# Computational editing of a minibinder against the acetolactate synthase II large subunit

The target was the acetolactate synthase II large subunit, possibly a single domain of it.

Target sequence: MGARLTIARNEIGFSQAAMAEAIGVSPRAYHSYEKGERGMPVEALVAMGERFEVDVPWLLLGTKSIRAGHDFDALKHIESSLDKHLTDEGIKIKSEKRGAIVARWYQSHVEGREVTDDDVHTWIELVRE

Starting binder sequence: MTERQRVIDEFARVRKRLIKLERAGKLSREDLRIKAKLKAAASEWGNAKPGDLARKTRELRAAMREMRRALEAIE

Here is the predicted structure of the unmutated complex.
Amino acid sequence: MGARLTIARNEIGFSQAAMAEAIGVSPRAYHSYEKGERGMPVEALVAMGERFEVDVPWLLLGTKSIRAGHDFDALKHIESSLDKHLTDEGIKIKSEKRGAIVARWYQSHVEGREVTDDDVHTWIELVRE
Amino acid sequence: MTERQRVIDEFARVRKRLIKLERAGKLSREDLRIKAKLKAAASEWGNAKPGDLARKTRELRAAMREMRRALEAIE
């Protein structure tokens, strides 16, 4: 949650002190939320959503709401998992070809399909050719 | 309601309109430049020392007015 809170604040443009004031918490409490040392009170979460249109389910769980557009946590997980597959197999591919695999994997995720190690291997072999 | 809370309310309302149009893909390059100026003014306002607060508030409100005019031209 803390890292996602920092992302949301930077998108808004506020300092930590201004953000704390906007959602009704002390600056020290706000700092601890961004460091992941303390959980945000529900009232502060509601203020983030109501005043600033922050995706509160994403803030809490890393799961994008249907109305919020892309699932950035899933994209990050997919990129990390693909990097592991390539590293474990000693394969190097160009950035645009990595992007094609990420996009195809993400589409499968959005459609609710399970992505297996065999699927990933197949996609890697397809772009190498 | 404090002056600071009024400034925050004004900013939040302008930002809601901005985000709606940005999500719809309706912002030009000039509109995005104005958005960047607004975010910078908000950051400077939030970091303002007591002696600078009145000036940074006027600068933030000026940036908000510029943003409102750009959004009205789209809406």
């Amino acid at each position: 949650m803390g890292a996602r809170l920092t992302i949301a604040r930077n998108e808004i443009g506020f300092s930590q002190a201004a953000m704390a004031e906007a959602i009704g918490v002390s600056p020290r409490a706000y700092h601890s939320y961004e460091k992941g040392e303390r959980g945000m009170p529900v009232e502060a979460l509601v203020a983030m959503g109501e005043r600033f249109e922050v995706d509160v389910p994403w803030l809490l769980l890393g799961t994008k709401s249907i109305r919020a557009g892309h699932d950035f946590d899933a994209l990050k997980h997919i990129e990390s998992s693909l990097d592991k597959h390539l590293t474990d197999e000693g394969i190097k591919i160009k950035s645009e070809k990595r992007g094609a695999i990420v996009a195809r994997w993400y589409q499968s995720h959005v459609e609710g399909r399970e992505v297996t190690d065999d699927d990933v291997h197949t996609w890697i072999e397809l772009v190498r050719e | 309601m404090t002056e600071r809370q009024r400034v925050i309310d004004e900013f939040a309302r302008v930002r809601k309109r901005l985000i709606k149009l940005e999500r719809a893909g309706k912002l030009s390059r000039e509109d995005l430049r104005i958005k960047a100026k607004l975010k910078a003014a908000a950051s400077e306002w939030g970091n303002a020392k007591p002696g600078d607060l009145a000036r940074k508030t006027r600068e933030l409100r000026a940036a908000m007015r510029e943003m409102r005019r750009a959004l009205e031209a789209i809406e």

All structures and binding effects described here were computed, not measured.

Round 1. The edits were Q5E+R15Y+S28N. Binder Q5 had hydrogen-bonded to the target's E21 backbone, R15 had contacted target I12 and bonded to the F52 backbone, and S28 had no lasting contact. Predicted affinity increased relative to the starting binder, and the variant became the working design. Y15 lay against target I12 and F52, E5 only grazed E21, and N28 stayed clear. Binder F11 also gained contact with target F52, as did I19 and K20 with E53. An aromatic ring plausibly suited this hydrophobic patch, although no edit was isolated.

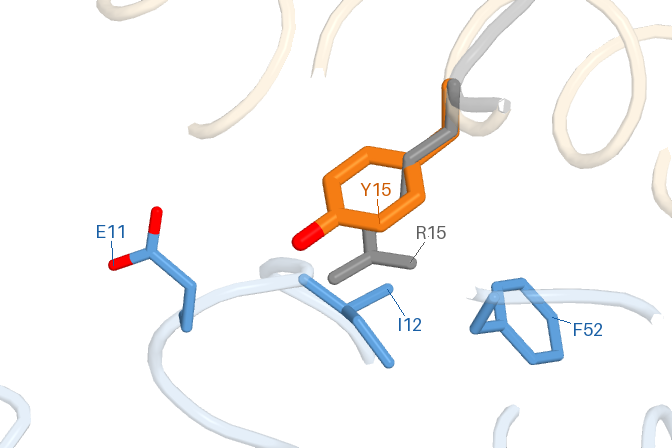
R15Y near target E11, I12 and F52, with the old binder overlaid on the new pose (old side chain gray, new orange, target residues blue). In every panel, a dashed line is a polar contact in that particular model; only those that persist from model to model count as bonds in the text.

Round 2. In R4H+Y15F, binder R4 had formed a salt bridge with target E21, and Y15 had rested on target I12 and F52. The edits presumably made the binder inferior to the working design and were dropped. H4 touched and hydrogen-bonded to target E21, while F15 kept the tyrosine's partners and added E11. Losing the salt bridge or the tyrosine hydroxyl may have been responsible.

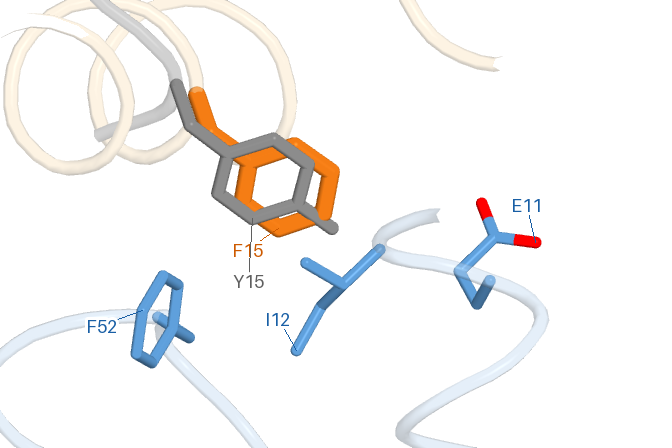
Y15F beside target E11, I12 and F52.

Round 3. Y15H+R23H replaced the binder tyrosine on target I12 and F52 and an arginine that touched target E53 and bonded to its backbone. Given these edits, the binder was expected to bind worse, and they were discarded. H15 retained both partners and bonded to the target's F52 backbone, but H23 lost E53. Histidine was perhaps too short at 23, or too polar at 15.

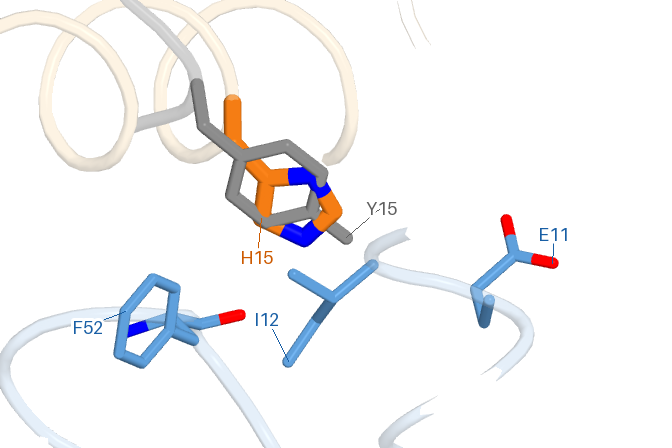
Y15H with target E11, I12 and F52.

Round 4. The edits were E5Y+Y15F+E22D+S43D. Binder E5 had grazed target E21, Y15 had covered I12 and F52, E22 had sat near the like-charged E11, and S43 had shared a backbone hydrogen bond with G13. Computed affinity fell far below that of the working design, which was retained. Y5 met target R51 and the other new residues kept their predecessors' contacts, but binder K20 and R23 no longer lay against target E53. That loss may have contributed.

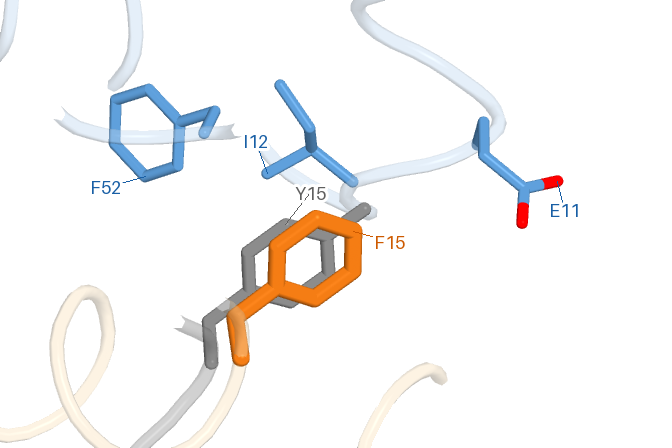
Y15F near target E11, I12 and F52.

Round 5. I8D+F11Y+Y15L+R23V altered binder I8 (on target E21 and A22), F11 (on I12, F14 and F52), Y15 (on I12 and F52) and R23 (on E53). The variant was predicted to be far inferior and was set aside. It could not be placed reliably on the target. Aspartate near target E21 and a hydroxyl in the hydrophobic patch were both plausible liabilities.

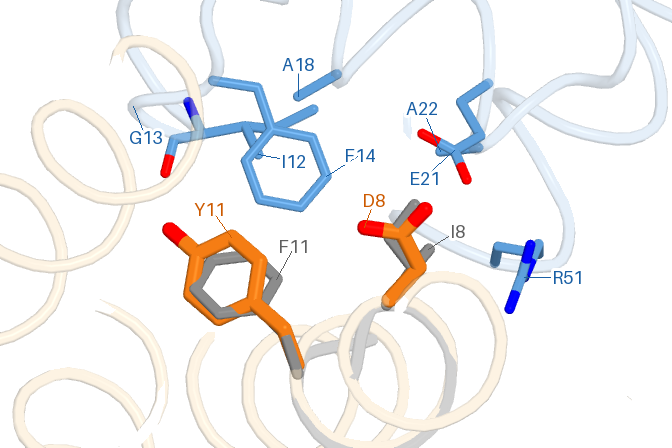
I8D and F11Y overlaid on the earlier pose, near target I12, F14, E21 and A22.

Round 6. I8V+F11M changed the binder isoleucine against target E21 and A22 and the phenylalanine against I12, F14 and F52. The binder was expected to bind far worse, and neither edit was kept. No dependable pose emerged. Since both replacements were nonpolar, size and shape probably mattered in addition to hydrophobicity.

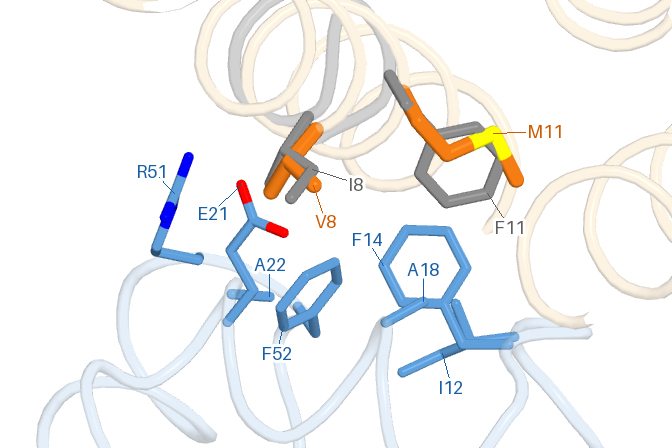
I8V and F11M near target I12, F14, E21, A22 and F52.

Round 7. In F11L+A12L+G25R, binder F11 had contacted target I12, F14 and F52, A12 had sat against R51 and F52, and loop residue G25 had no persistent partner. Modelled affinity dropped sharply, so the working design stood. The binding mode became uncertain. Leucine may have been too small to replace the ring and too bulky to replace the alanine.

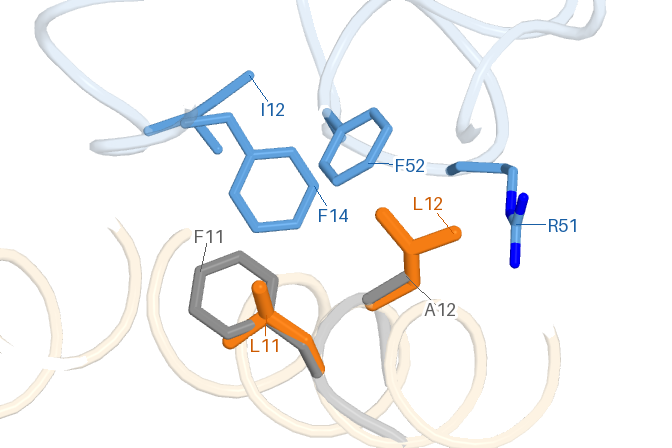
F11L and A12L overlaid on the earlier pose, with target I12, F14, R51 and F52.

Round 8. The edits were R29K+L32I+K35R+N47F. Binder R29 and L32 had no stable contacts, K35 had formed a salt bridge with target E11, and N47 had brushed target S15. Predicted binding was on par with the working design, and the edits were not adopted. R35 bonded to the target's E11 backbone instead, F47 lay against S15, and K29 and I32 stayed clear. These positions appeared tolerant, unless gains and losses cancelled.

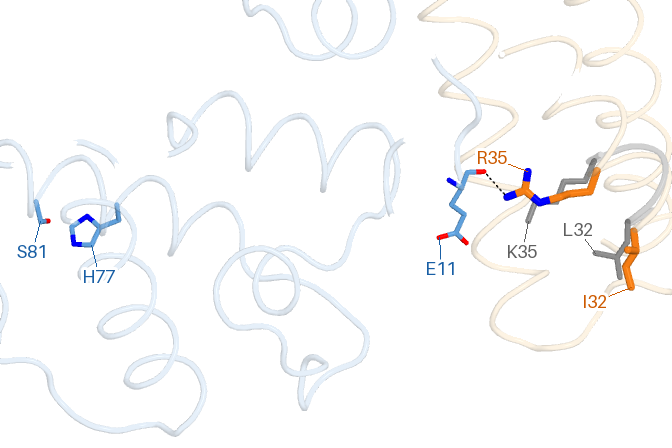
K35R and L32I with target E11, H77 and S81.

Round 9. I8Y+L32K+A36D+K39R replaced binder I8, which touched target E21 and A22, and K39, which touched E11 and G13 and bonded to the N10 backbone. Binder L32 and A36 had no regular partners. The variant was expected to bind much worse and was dropped. Its placement was unreliable. Tyrosine may have overfilled the isoleucine's space, though the other edits could also have contributed.

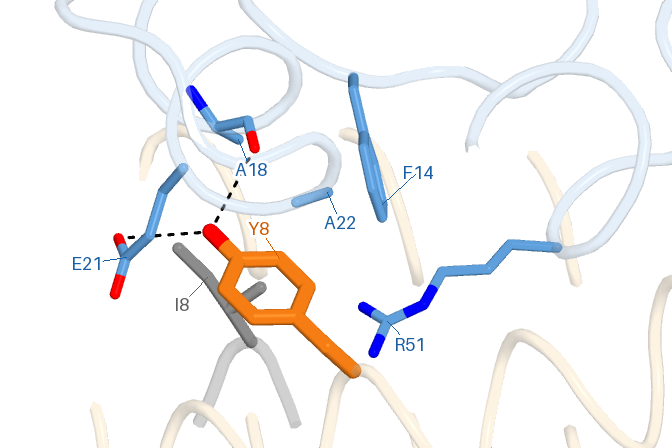
I8Y near target F14, A18, E21, A22 and R51.

Round 10. In F11L+K20E+R29L+A42G, binder F11 had contacted target I12, F14 and F52, K20 had formed a salt bridge with E53, and A42 had rested on F14. Binder R29 had no lasting contact. Predicted affinity decreased greatly, and the working design was unchanged. No convincing pose was found. Likely causes included reduced cover of target F14, repulsion from target E53 and a helix-weakening glycine.

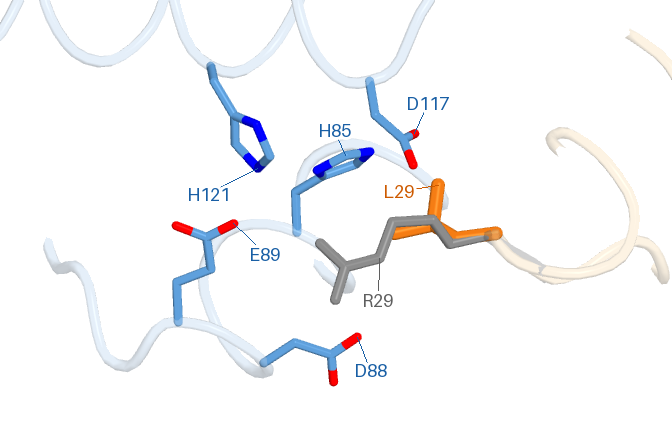
R29L overlaid on the earlier pose, with target H85, D88, E89, D117 and H121.

Round 11. K16L+R29F changed binder K16, which bonded to the target's E50 backbone and touched E53, and the non-contacting R29. These edits presumably made the binder far inferior and were discarded. L16 lay against target R51 and E53 without the hydrogen bond, while F29 found no steady partner. Losing the lysine's amino group beside an acidic stretch was the likelier explanation.

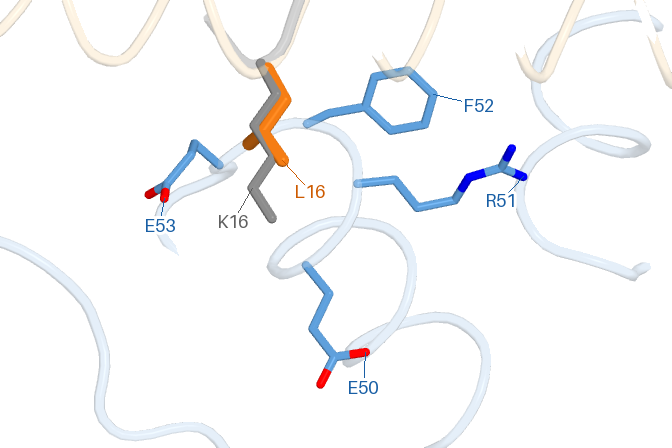
K16L beside target E50, R51, F52 and E53.

Round 12. Y15I+R23K altered the binder tyrosine on target I12 and F52 and the arginine that touched E53 and bonded to its backbone. With these edits the binder was expected to bind far worse, and they were not kept. The complex could not be modelled with confidence. Lysine preserved the charge at 23, so suspicion fell mainly on exchanging a flat ring for branched isoleucine.

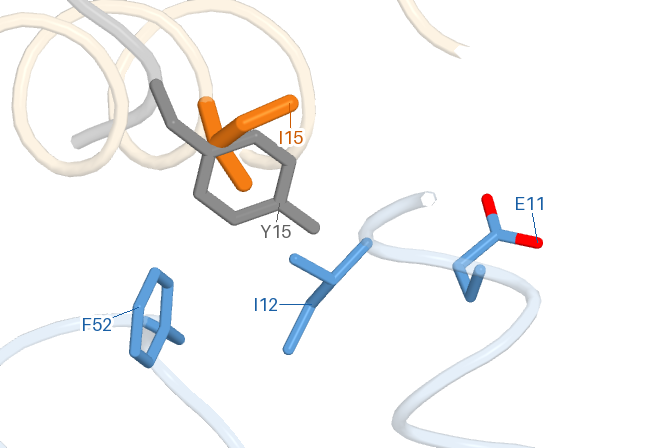
Y15I near target E11, I12 and F52.

Round 13. The edits were I8V+F11V+K20A. Binder I8 had touched target E21 and A22, F11 had touched I12, F14 and F52, and K20 had paired with E53. Computed affinity was far lower, leaving the working design in place. No trustworthy pose remained. Every edit shortened a contacting side chain, probably leaving the interface underfilled.

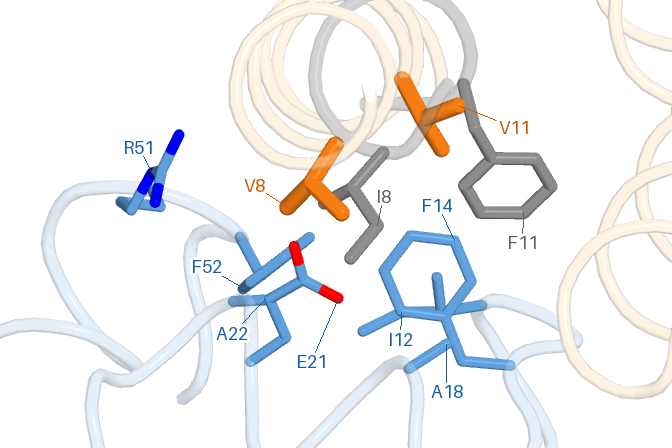
I8V and F11V near target I12, F14, E21, A22 and F52.

Round 14. In E22Y+R23K, binder E22 had sat near the like-charged target E11, and R23 had touched target E53 and bonded to its backbone. The variant was predicted to be about equal to the working design and was not adopted. Y22 only brushed target E11, and K23 kept the backbone bond but not the packing. Lysine thus seemed tolerable, supporting Y15I as the main problem in round 12, although relief of repulsion could have masked a cost.

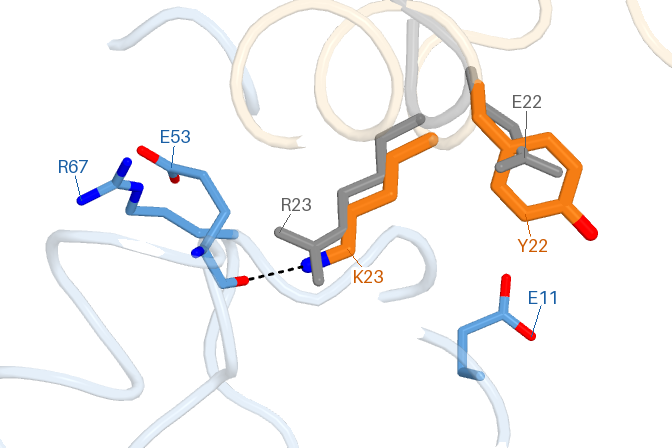
R23K and E22Y with target E11, E53 and R67, the old binder overlaid on the new pose.

Round 15. D9N+E22L replaced binder D9, which formed a salt bridge with target R51, and E22, which lay near target E11. The binder was expected to bind better, and this became the working design. N9 hydrogen-bonded to target R51, while L22 had no consistent contact. Removing negative charge near a largely acidic surface may have helped. However, E22Y had brought no net gain in round 14, so relief at 22 alone was not an established cause.

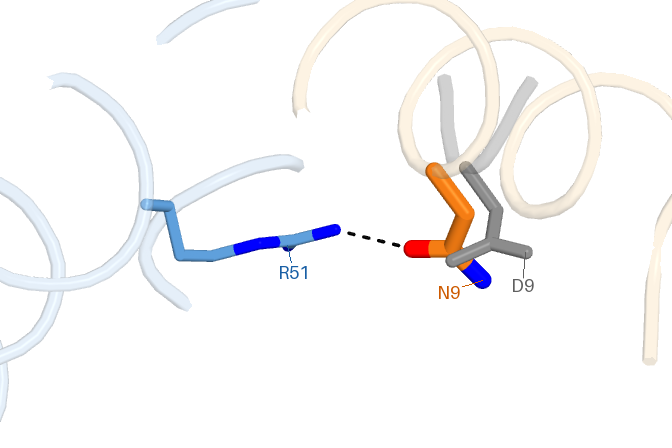
D9N beside target R51.

Round 16. The edits were E5M+Y15Q+K16R+K20I. Binder E5 had lain near the like-charged target E21, Y15 had covered I12 and F52, K16 had bonded to the E50 backbone, and both K16 and K20 had touched E53. Predicted affinity fell steeply, and the edits were dropped. M5 contacted target E21, I20 still touched E53, and Q15 kept only F52. R16 formed a salt bridge with target E53 but lacked the E50 bond. The losses at target I12 and E50 plausibly outweighed the gains.

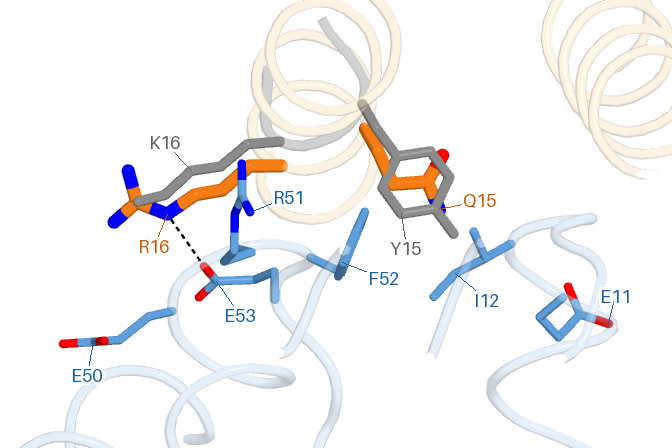
K16R and Y15Q with target I12, E50, F52 and E53.

Round 17. A24K+E72D changed two binder residues without lasting target contacts. The edits presumably left binding on par with the working design and were not carried forward. Neither new residue engaged the target, consistent with the lack of effect.

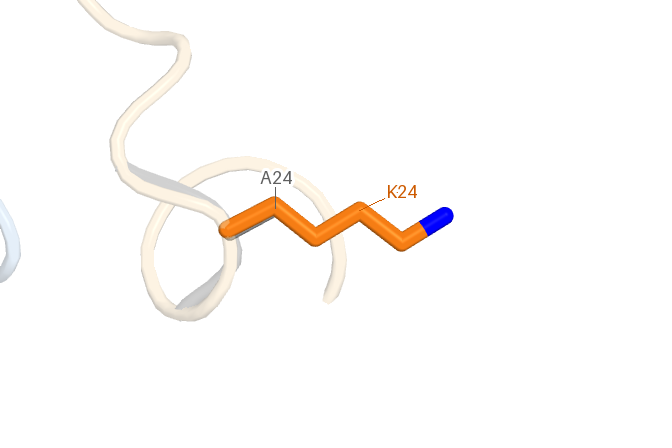
A24K, with the old binder overlaid on the new pose and no target residue close enough to draw.

Round 18. R29E+M64I+L71V+E72D changed one residue in the binder's second helix and three in its third, none in steady contact with the target. The variant was expected to bind better and became the working design. The new residues also stayed clear, but binder W45 gained contact with target A18. A shift in helix packing was possible, though the edited residues' contacts did not explain the gain.

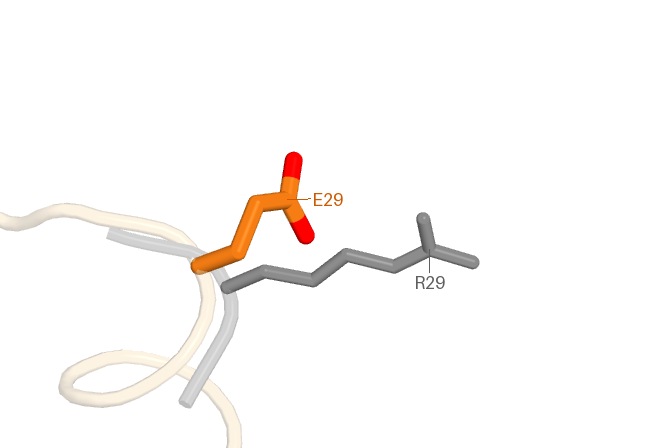
R29E, with no target residue near enough to be shown.

Round 19. In R4K+A12E+K39A+S43G, binder R4 and K39 had formed salt bridges with target E21 and E11, respectively. Binder A12 had sat against target R51 and F52, and S43 had shared a backbone bond with G13. Modelled affinity decreased greatly, and the edits were discarded. The pose could not be assigned reliably. Glutamate crowded against target F52, a lost salt bridge and a more flexible helix were all possible causes.

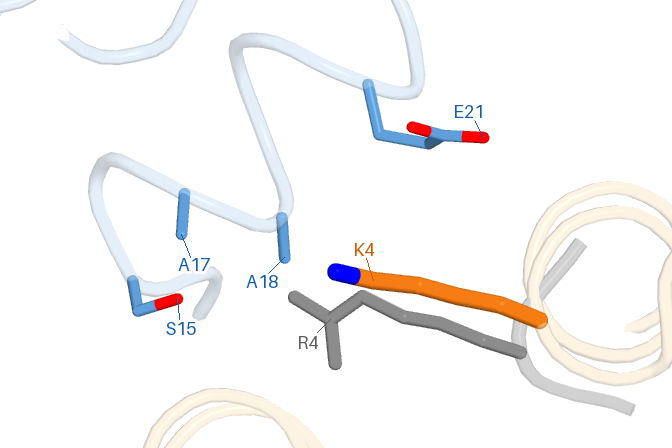
R4K near target S15, A17, A18 and E21.

The best design was that of round 18, carrying Q5E+D9N+R15Y+E22L+S28N+R29E+M64I+L71V+E72D. It was predicted to bind far better than the starting binder, with a confidently modelled interface.

Final binder sequence: MTERERVINEFARVYKRLIKLLRAGKLNEEDLRIKAKLKAAASEWGNAKPGDLARKTRELRAAIREMRRAVDAIE

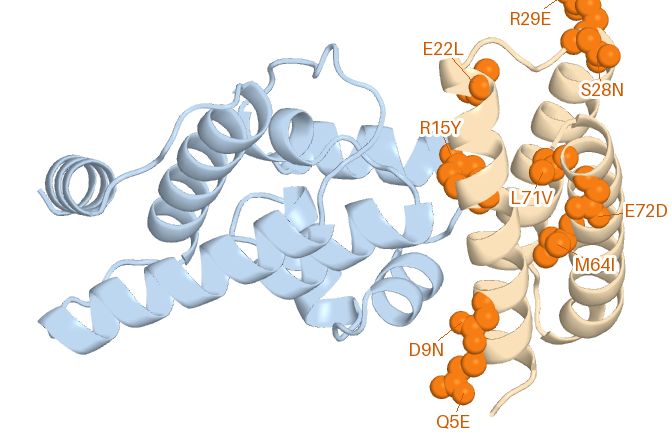
The final complex, with the target pale blue, the binder pale orange and side chains that differ from the start as orange spheres.

The predictions favored a closely fitted hydrophobic face on the binder's first helix: isoleucine at 8 against target F14, E21 and A22, phenylalanine at 11 against I12, F14 and F52, a small alanine at 12 against R51 and F52, and tyrosine at 15 against I12 and F52. On the second helix, binder A42 covered target G13 and F14, the S43 backbone bonded to G13, and W45 met A18.

Around this face, the predictions favored long basic side chains: binder R4 for target E21, K35 and K39 for E11, and K16, K20 and R23 along E53, with K16 also bonding to the E50 backbone. Neutral asparagine sufficed at binder position 9 opposite target R51, and the best design had no acid at 22.

Changes to avoid, by the same predictions, were resizing or adding polarity at binder positions 8, 11 and 12, replacing Y15 or K16, and stripping the basic rim. Because edits always came in groups, these preferences were inferred from combinations, and none was established for a single residue.